Editing a minibinder against a Menderavirus cell wall hydrolase

The starting design is a 64-residue minibinder that meets its target, a cell wall hydrolase from Menderavirus (possibly a single domain of it), with two helices and a loop. All structures and outcomes here are computed estimates, with no experimental test behind them.

Target sequence: MFMNKIILMIGLTFPSVMGVSTPEPLPEMPVAIEEAYSEKDVDCLARNIYFEASGESFTGKLSAGFVAFNRSEAKAFPNTICEVVYQKSRGVCQFSWVCQRKNHVPMLRNPMDHQAWEESKWAAIQILEGSAKDPTHGALFYHTVAVNPVWNRKMTQTALIGTHRFFK

Starting binder sequence: MAKYSPLSEAFKKRVLIEAYKSFRAHYKNEDPGSLTEKELERFEEMAPIFKKNAKALGLSHLLD

Here is the predicted structure of the unmutated complex.
């Protein structure tokens, strides 16, 4: 009973006059309840980070991951990590690697691929646990600086990270 | 979804241990003079992240 839905609030104790063991204390103040994430959520996010940003710095990996995370929090998009990553709109994948590859499992051919994959998994963990600050300031879109898509004219640029511009 | 708890500590430890092993193997086996400025910047970025997370997970021995 006392291990309830506020996991960090497990400490409240009632004084007892009957000699019962103390029931769990009322929830301690508050760790805000975050929606729990699974290893599957980590895997979906990490794959997106890997395929979108494997050659980028860790900050670049966080930035790619935060775009997918921010979409999962926004009304205009699916509300789960995996649905956002694999989202299609009129047959077009929102993240192009999803449509471009037959096999969505990272192919780790050398030590650099292994390192990028492990970094991508760790970035996903930090994002989903809320332990990383969003370098993109809530961005929902990005493109490389090498292009200037017409869609960015209606959006606010929120960051420039590495060779990518981020927008919301 | 049917997820009822935070990510397990065992899972996070496993991911961190493998990430750190990959990090060490890459930089230990590279000639320091052959690293690009970008690779050095990545090393400087990642080292404190590993230190912080290893300490939080009771894995400080990985750092030695």
């Amino acid at each position: 009973m006392f291990m309830n839905k506020i996991i960090l609030m497990i400490g409240l104790t009632f004084p007892s006059v009957m000699g019962v063991s103390t029931p769990e204390p009322l929830p301690e103040m508050p760790v805000a309840i975050e929606e729990a994430y699974s290893e599957k959520d980590v895997d979906c996010l990490a794959r997106n980070i890997y395929f979108e940003a494997s050659g980028e710095s860790f900050t670049g990996k966080l930035s790619a991951g935060f775009v997918a995370f921010n979409r999962s929090e926004a009304k205009a998009f699916p509300n789960t990590i995996c649905e956002v990553v694999y989202q299609k709109s009129r047959g077009v994948c929102q993240f192009s690697w999803v449509c471009q590859r037959k096999n969505h499992v990272p192919m780790l051919r050398n030590p650099m691929d292994h390192q990028a994959w492990e970094e991508s998994k760790w970035a996903a963990i930090q994002i989903l646990e809320g332990s990383a600050k969003d370098p993109t300031h809530g961005a929902l879109f990005y493109h490389t600086v090498a292009v200037n898509p017409v869609w960015n004219r209606k959006m606010t640029q929120t960051a420039l990270i590495g060779t990518h511009r981020f927008f919301k | 979804m049917a997820k009822y708890s935070p990510l397990s500590e065992a899972f996070k430890k496993r991911v961190l241990i493998e990430a750190y092993k990959s990090f060490r193997a890459h930089y230990k086996n590279e000639d320091p003079g052959s690293l690009t400025e970008k690779e050095l910047e990545r090393f400087e970025e990642m080292a404190p992240i590993f230190k912080k997370n290893a300490k939080a997970l009771g894995l400080s021995h990985l750092l030695d």

Binder helix 1 lies along a target helix, with V15 and L16 against the target's W122, A19 against its E118, and H26 against its M112 and Q115. Binder L7, in the preceding loop, joins F11 on the target's V42 and I125, while binder K12 and R14 form salt bridges to target E129 and E39, respectively. On helix 2, binder E45, M46 and I49 gather around the target's F58, N53 touches its W122, and R42 and E45 hydrogen bond to its backbone between G55 and T59.

Each step edits the template, meaning the best design so far, and is compared with it.

Step 1. The edits are Y to M at position 4, S to T at 5, L to G at 7 and R to K at 42. The variant ranks far worse. It has no reliable modeled placement, so only the old contacts can be read. Binder Y4 and S5 contribute little in the template, but L7 rests on the target's S38, V42 and I125, and R42 hydrogen bonds to the backbone of target G55 and E56. Glycine removes the first side chain entirely, and lysine lacks arginine's broad hydrogen-bonding head. Either could matter, but the edits cannot be separated.

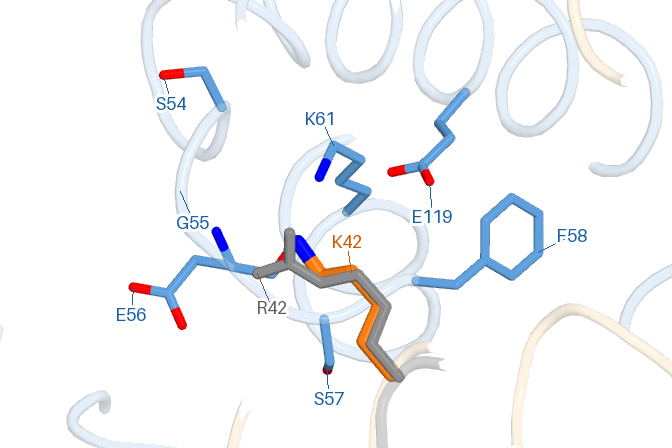
R to K at position 42, overlaid on the template's pose near target G55, E56 and S57, with the old side chain gray, the new one orange and target residues blue. Throughout, dashed lines are the polar contacts of just the one model drawn; the text goes by what most predictions agree on, which may be fewer bonds.

Step 2. K to E at position 12, V to T at 15, E to K at 18 and N to R at 53 go in together. The predicted effect is strongly negative, and no dependable pose emerges. Binder E12 would put an acid where lysine pairs with target E129, and T15 would bring a hydroxyl into the largely nonpolar seat formed by target K121, W122 and I125. Binder E18 only grazes target E118 in the template, and N53 leans on target W122. Charge reversal and buried polarity are plausible costs, though neither is isolated.

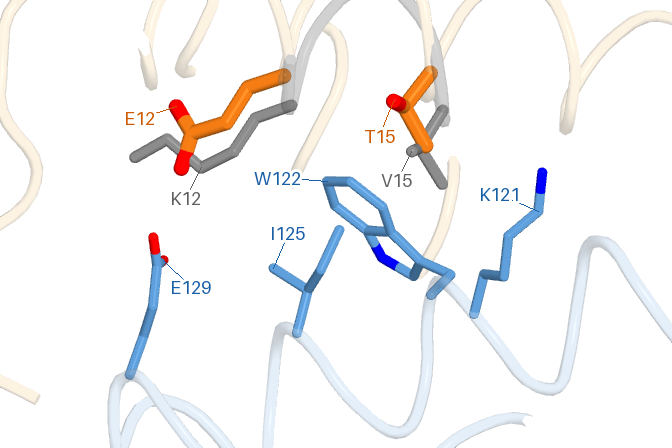
V to T at position 15 and K to E at 12, overlaid on the template's pose beside target K121, W122, I125 and E129.

Step 3. With I to L at position 49, in helix 2, the design scores below the template. Binder I49 sits against the target's F58, whereas the leucine variant cannot be placed with confidence. The two side chains are equal in size and similarly hydrophobic, which suggests that the position of the branch matters here.

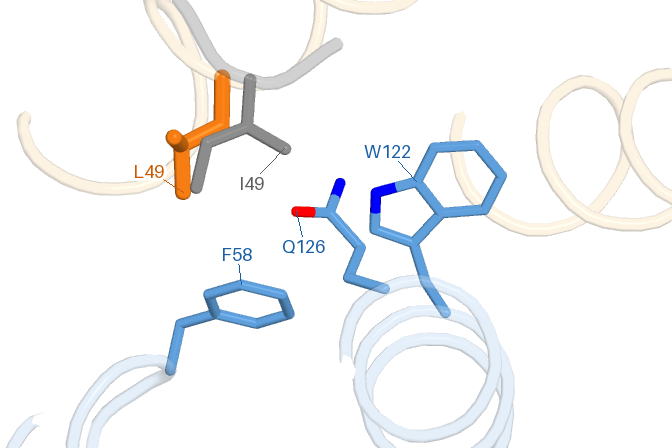
I to L at position 49, with target F58, W122 and Q126.

Step 4. The edit is A to K at position 19, in helix 1, and predicted affinity falls steeply. Binder A19 touches the target's E118, so lysine might seem a natural salt-bridge partner, yet the pose becomes uncertain. One possible reading is that the site is too enclosed to keep a charged group solvated.

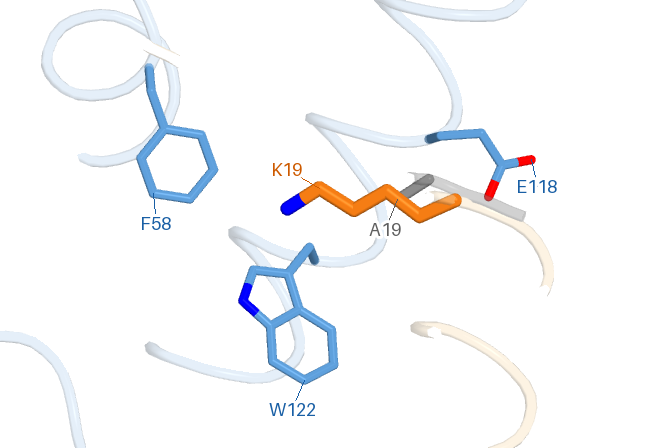
A to K at position 19, with target F58, E118 and W122.

Step 5. This variant combines Y to H at position 4, F to L at 11, R to K at 42 and N to Q at 53. It ranks worse, again without a trustworthy pose. Leucine offers less surface than binder F11 spreads over target E39, V42 and I125, and glutamine lengthens the side chain that meets target W122. Binder Y4 has little contact to lose. Lysine at 42, replacing the arginine that holds the target backbone, has now appeared in two poorer variants, but never alone.

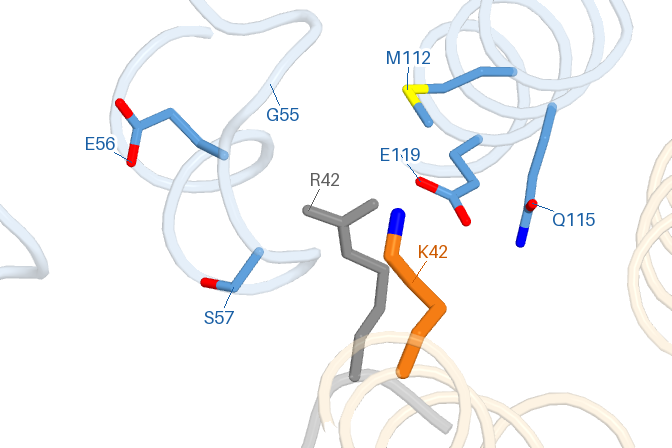
R to K at position 42, with target G55, E56, S57 and E119.

Step 6. The edits are K to R at position 3, K to V at 12, F to H at 23 and E to P at 45. Together they are predicted to destabilize the complex severely. No convincing placement is found. Binder K3 has no steady partner and F23 only brushes target Q115, but valine at 12 cannot keep the salt bridge to target E129. Proline at 45 cannot reproduce glutamate's hydrogen bonds to the backbone of target F58 and T59, and may also distort helix 2. These last two are the likelier causes. The starting design remains the template.

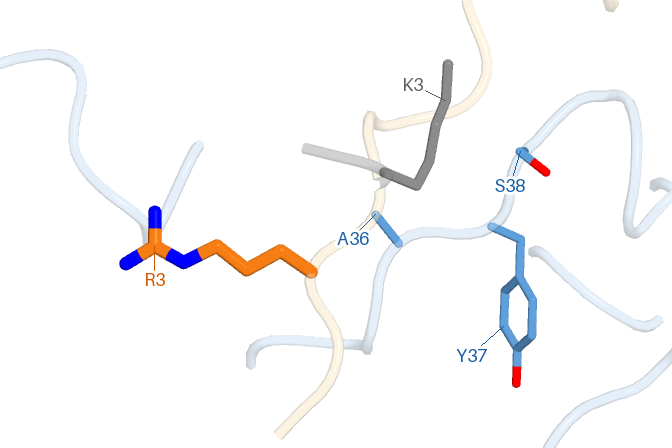
K to R at position 3, overlaid on the template's pose near target A36, Y37 and S38.

Step 7. E to M at position 18 leaves the ranking about unchanged. The pose shifts, but methionine skims the target's E118 just as glutamate does. Removing the negative charge beside that acid brings no evident gain, and the edit is not kept.

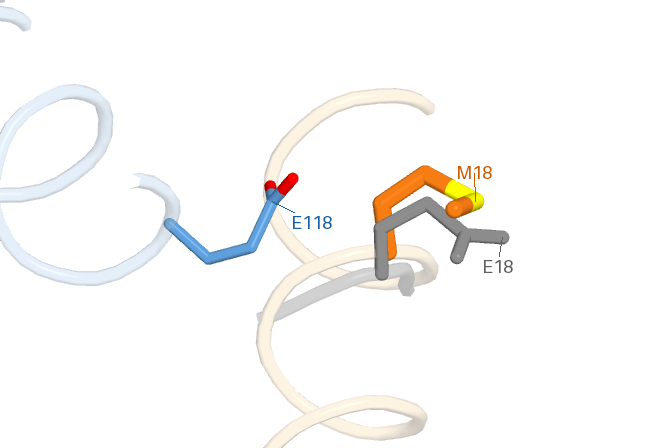
E to M at position 18, with target E118.

Step 8. The edit is P to E at position 48, and the variant scores far above the template. Neither residue makes steady contact with the target. The pose shifts, however, and binder H26 gains packing on target P111, while binder R42 settles against target E56 and S57. Proline lacks the backbone NH that a helix needs, so replacing it may regularize helix 2 and better position its contact residues. This design becomes the template.

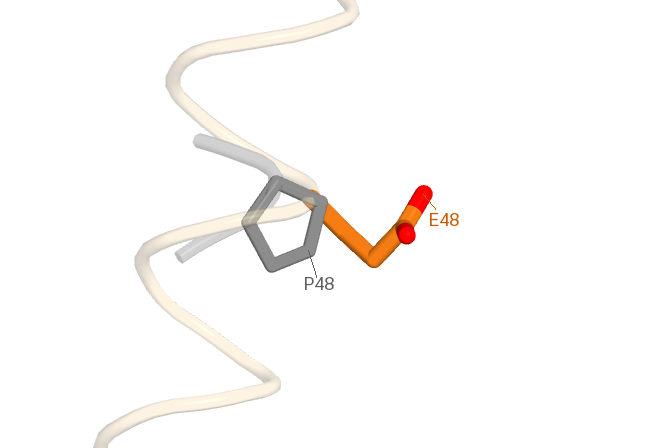
P to E at position 48, with no target residue near enough to be drawn.

Step 9. After E to D at position 18, predicted affinity drops sharply. The shorter side chain holds its negative charge close to the target's E118. In the shifted pose, binder H26 loses target P111, and binder R42 leaves its packing on target E56 and nears the positive target K61. Repulsion and aspartate's weaker helix preference may contribute in this template, although the cost could depend on the surrounding sequence and pose.

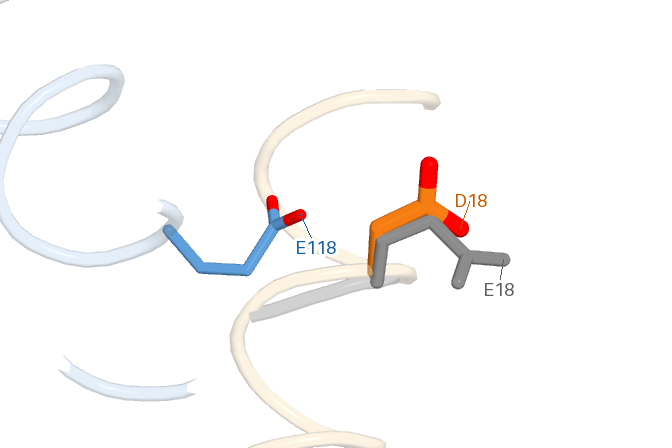
E to D at position 18 beside target E118, with the old binder overlaid on the new pose.

Step 10. L to P at position 7, E to T at 18, P to S at 32 and L to F at 57 are made together, and the result ranks far worse. Binder P7 keeps target I125 and reaches E129, but gives up S38 and V42. Binder T18 and F57 make only glancing contacts, and S32 has no steady one. As the pose moves, binder Y4 picks up target D41, F69 and S72, while binder S22 loses target Q115 and E118 and binder H26 loses its hydrogen bond to Q115. The new loop contacts seem not to repay the losses along helix 1, though no single edit can be blamed.

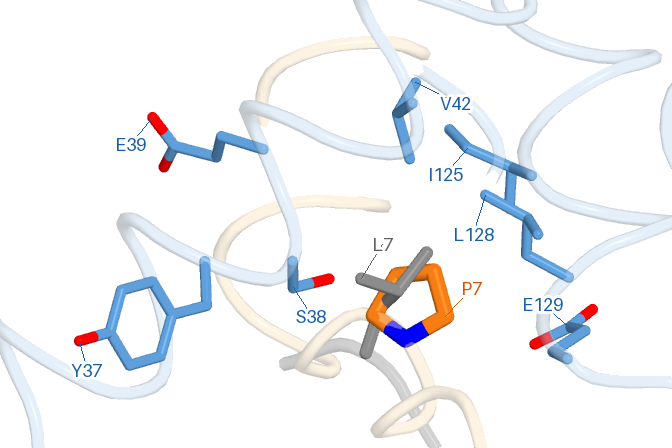
L to P at position 7, with target S38, V42, I125 and E129.

Step 11. For A to G at position 19, the predicted effect is large and negative. Without the methyl group, the binder scarcely reaches target E118 here. Helix 1 repositions, with binder V15 losing target K121 and binder S22 losing target H114 and Q115, although new contacts form at both ends of the helix. Glycine probably costs both packing and helix stability. Taken with step 4, this suggests a site that needs a side chain, but not a positively charged one.

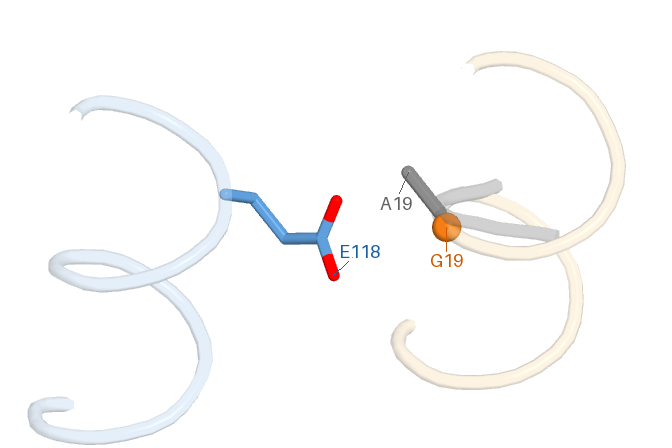
A to G at position 19 beside target E118, with the old binder overlaid on the new pose.

Step 12. The variant with H to W at position 26 scores far below the template. Tryptophan still covers the target's P111, M112 and Q115, but histidine's hydrogen bond to Q115 is gone. The pose also shifts, taking binder S22 off target H114 and Q115 and bringing binder R42 near target K61. The larger ring apparently displaces its neighbors without reaching any new partner.

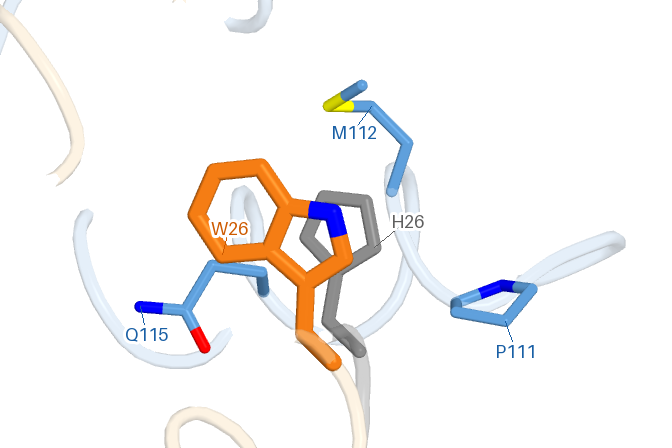
H to W at position 26 beside target P111, M112 and Q115, with the old binder overlaid on the new pose.

Step 13. F to Q at position 23 lowers predicted affinity. Glutamine actually packs more closely on target Q115 than phenylalanine does. Elsewhere, binder E18 gains packing on target E118, and binder R42 gains a hydrogen bond to the backbone of target E56 but approaches target K61. These mixed changes do not clearly explain the decline. The aromatic ring may help support the binder's own fold.

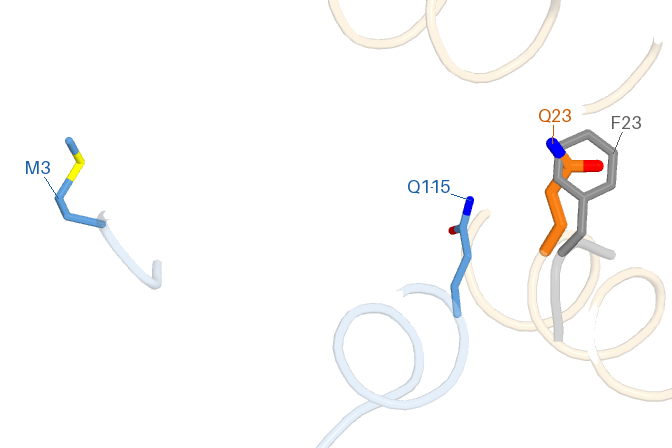
F to Q at position 23, with target M3 and Q115.

Step 14. L to F at position 16 is predicted to destabilize the complex greatly. Both side chains lie on the target's W122, but with phenylalanine the pose moves and binder S22 loses target H114. That small change hardly accounts for the size of the drop. A rigid ring may simply fit less well against the tryptophan than leucine does.

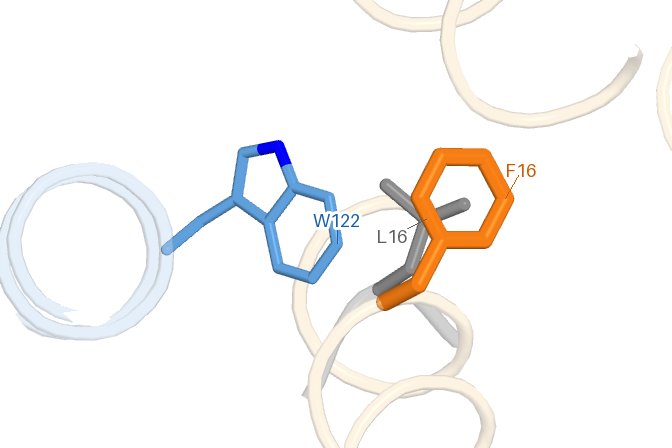
L to F at position 16, with target W122.

Step 15. The edit is A to M at position 19, and the design ranks better. Alanine reaches only target E118, whereas methionine extends to E119 and W122 as well. With a shift in pose, binder E18 gains packing on target E118 and binder S22 loses it. A flexible, uncharged chain can lie along the glutamates' carbon stems and against the tryptophan ring. That reading fits the earlier variants, since glycine offers no such surface and lysine brings a charge along with its length. M19 joins E48 in the template.

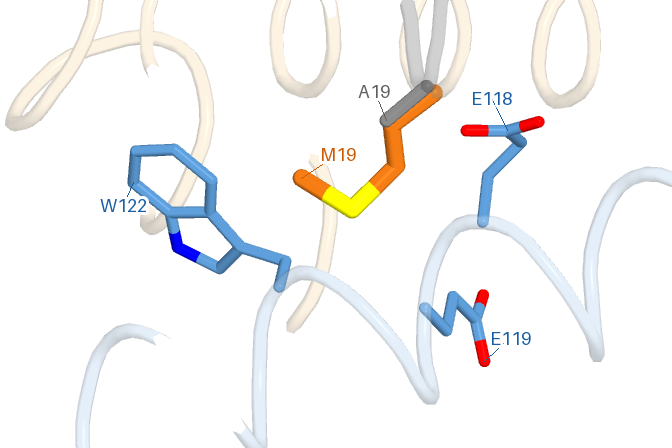
A to M at position 19, with target E118, E119 and W122.

Step 16. With S to A at position 22, predicted affinity holds about level. Alanine sits against the target's H114 and Q115 just as serine does, so the hydroxyl appears dispensable. The template is unchanged.

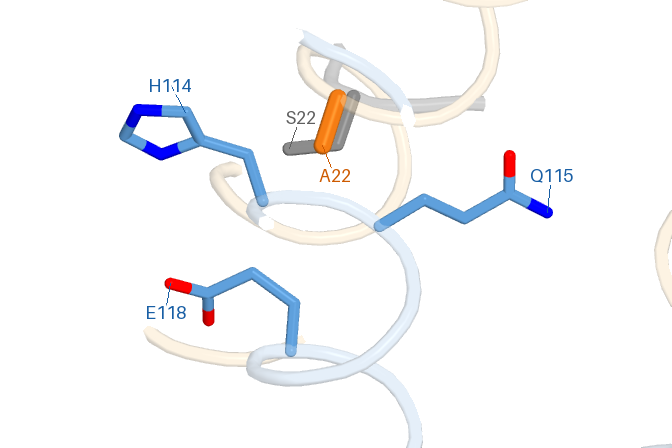
S to A at position 22, with target H114, Q115 and E118.

Step 17. V to L at position 15 has a strongly negative predicted effect. Leucine keeps target W122 and I125 but loses K121. In the altered pose, binder E18 trades its packing on target E118 for a salt bridge to K121, and binder H26 gains target H114. Meanwhile binder M19 loses target E119 and binder L7 loses target S38. The extra carbon probably pushes helix 1 out of a snug fit, and the new polar contacts do not compensate.

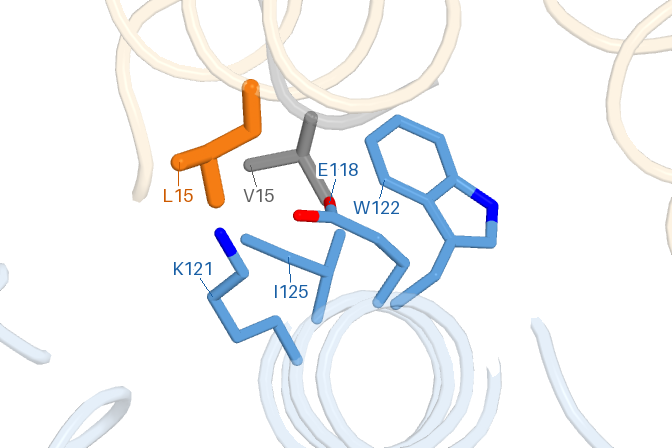
V to L at position 15, with target E118, K121, W122 and I125.

Step 18. The design with L to F at position 7 scores about even with the template. Phenylalanine retains the target's S38, V42 and I125 and adds L128 and E129, and its backbone hydrogen bonds to E129. The loop site evidently has room for a ring, but the wider contact yields no clear advantage, and the edit is not adopted at this step.

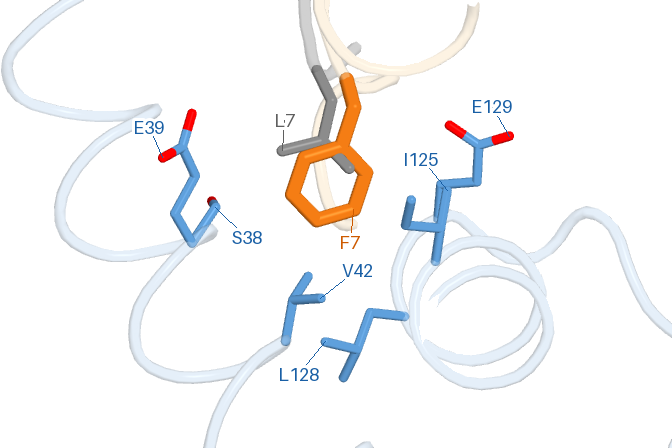
L to F at position 7 beside target S38, V42, I125, L128 and E129, with the old binder overlaid on the new pose.

Step 19. The edits are P to K at position 6, L to F at 7, E to D at 18 and S to A at 22. Predicted affinity rises, and all four are kept. Binder K6 hydrogen bonds through its backbone to target E35, where proline has no steady contact. Binder F7 leaves target I125 but adds Y37, L128 and the hydrogen bond to E129. Nearby, binder S5 now bonds to the backbone of target A36 and Y37, and binder Y4 reaches target G130. Binder A22 keeps serine's contacts, and D18 packs on target E118 despite their like charges. Since F7 and A22 are each neutral alone and D18 is costly in step 9, removing the proline may be what lets the loop settle. K6 is never tested alone, however, so the gain belongs to the combination.

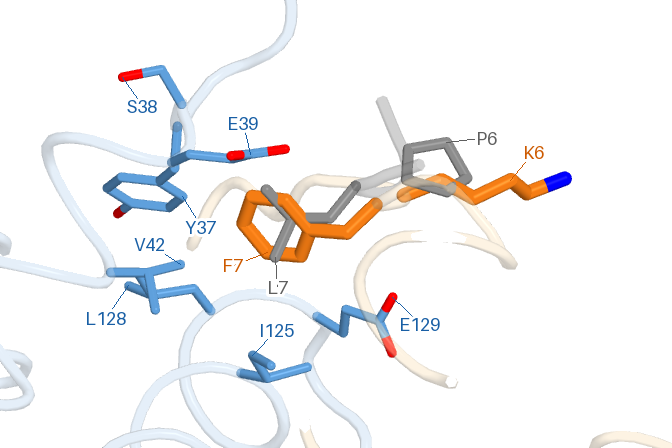
L to F at position 7 and P to K at 6, with target Y37, S38, V42, L128 and E129.

The design from step 19 is the best overall. It carries K6, F7, D18, M19, A22 and E48, ranks far better than the start, and has a confidently predicted interface.

Final binder sequence: MAKYSKFSEAFKKRVLIDMYKAFRAHYKNEDPGSLTEKELERFEEMAEIFKKNAKALGLSHLLD

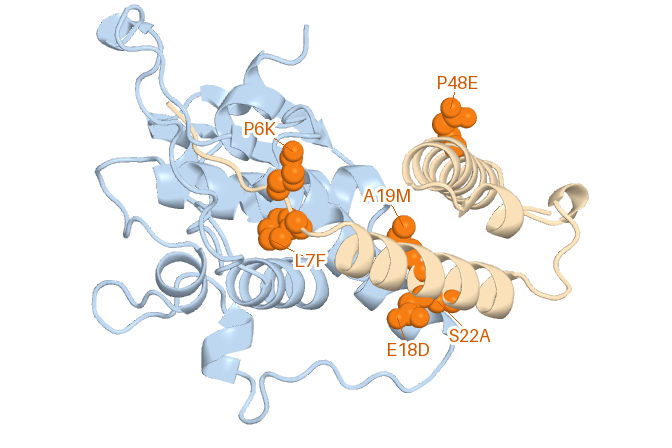
The final complex, with the target pale blue, the binder pale orange and the side chains that differ from the start as orange spheres.

Against this target, the predictions favor closely fitted nonpolar side chains around its W122 and I125: compact valine at binder position 15, leucine at 16 and flexible methionine at 19. Larger residues at 15 and 16 are disfavored, as are glycine and lysine at 19. Toward the target's P111 to Q115, they favor histidine over tryptophan at 26 and phenylalanine over glutamine at 23, and accept either serine or alanine at 22. On helix 2, they favor isoleucine at 49 against the target's F58, and glutamate in place of proline at 48, even though that position makes no steady contact.

The best model also keeps binder F11 on target V42 and I125, K12 paired with target E129, and R42 and E45 hydrogen bonded to the target backbone around G55 to T59. These are worth preserving, although they are only ever edited in groups. The leading loop accepts leucine or phenylalanine at 7 and, in the best design, lies along target E35 to S38 with no proline at 6. Aspartate at 18, beside target E118, is tolerated in that combination but is not favored as a lone edit. Across the site, added bulk or extra contacts seem of little predicted value when they disturb the seating of helix 1.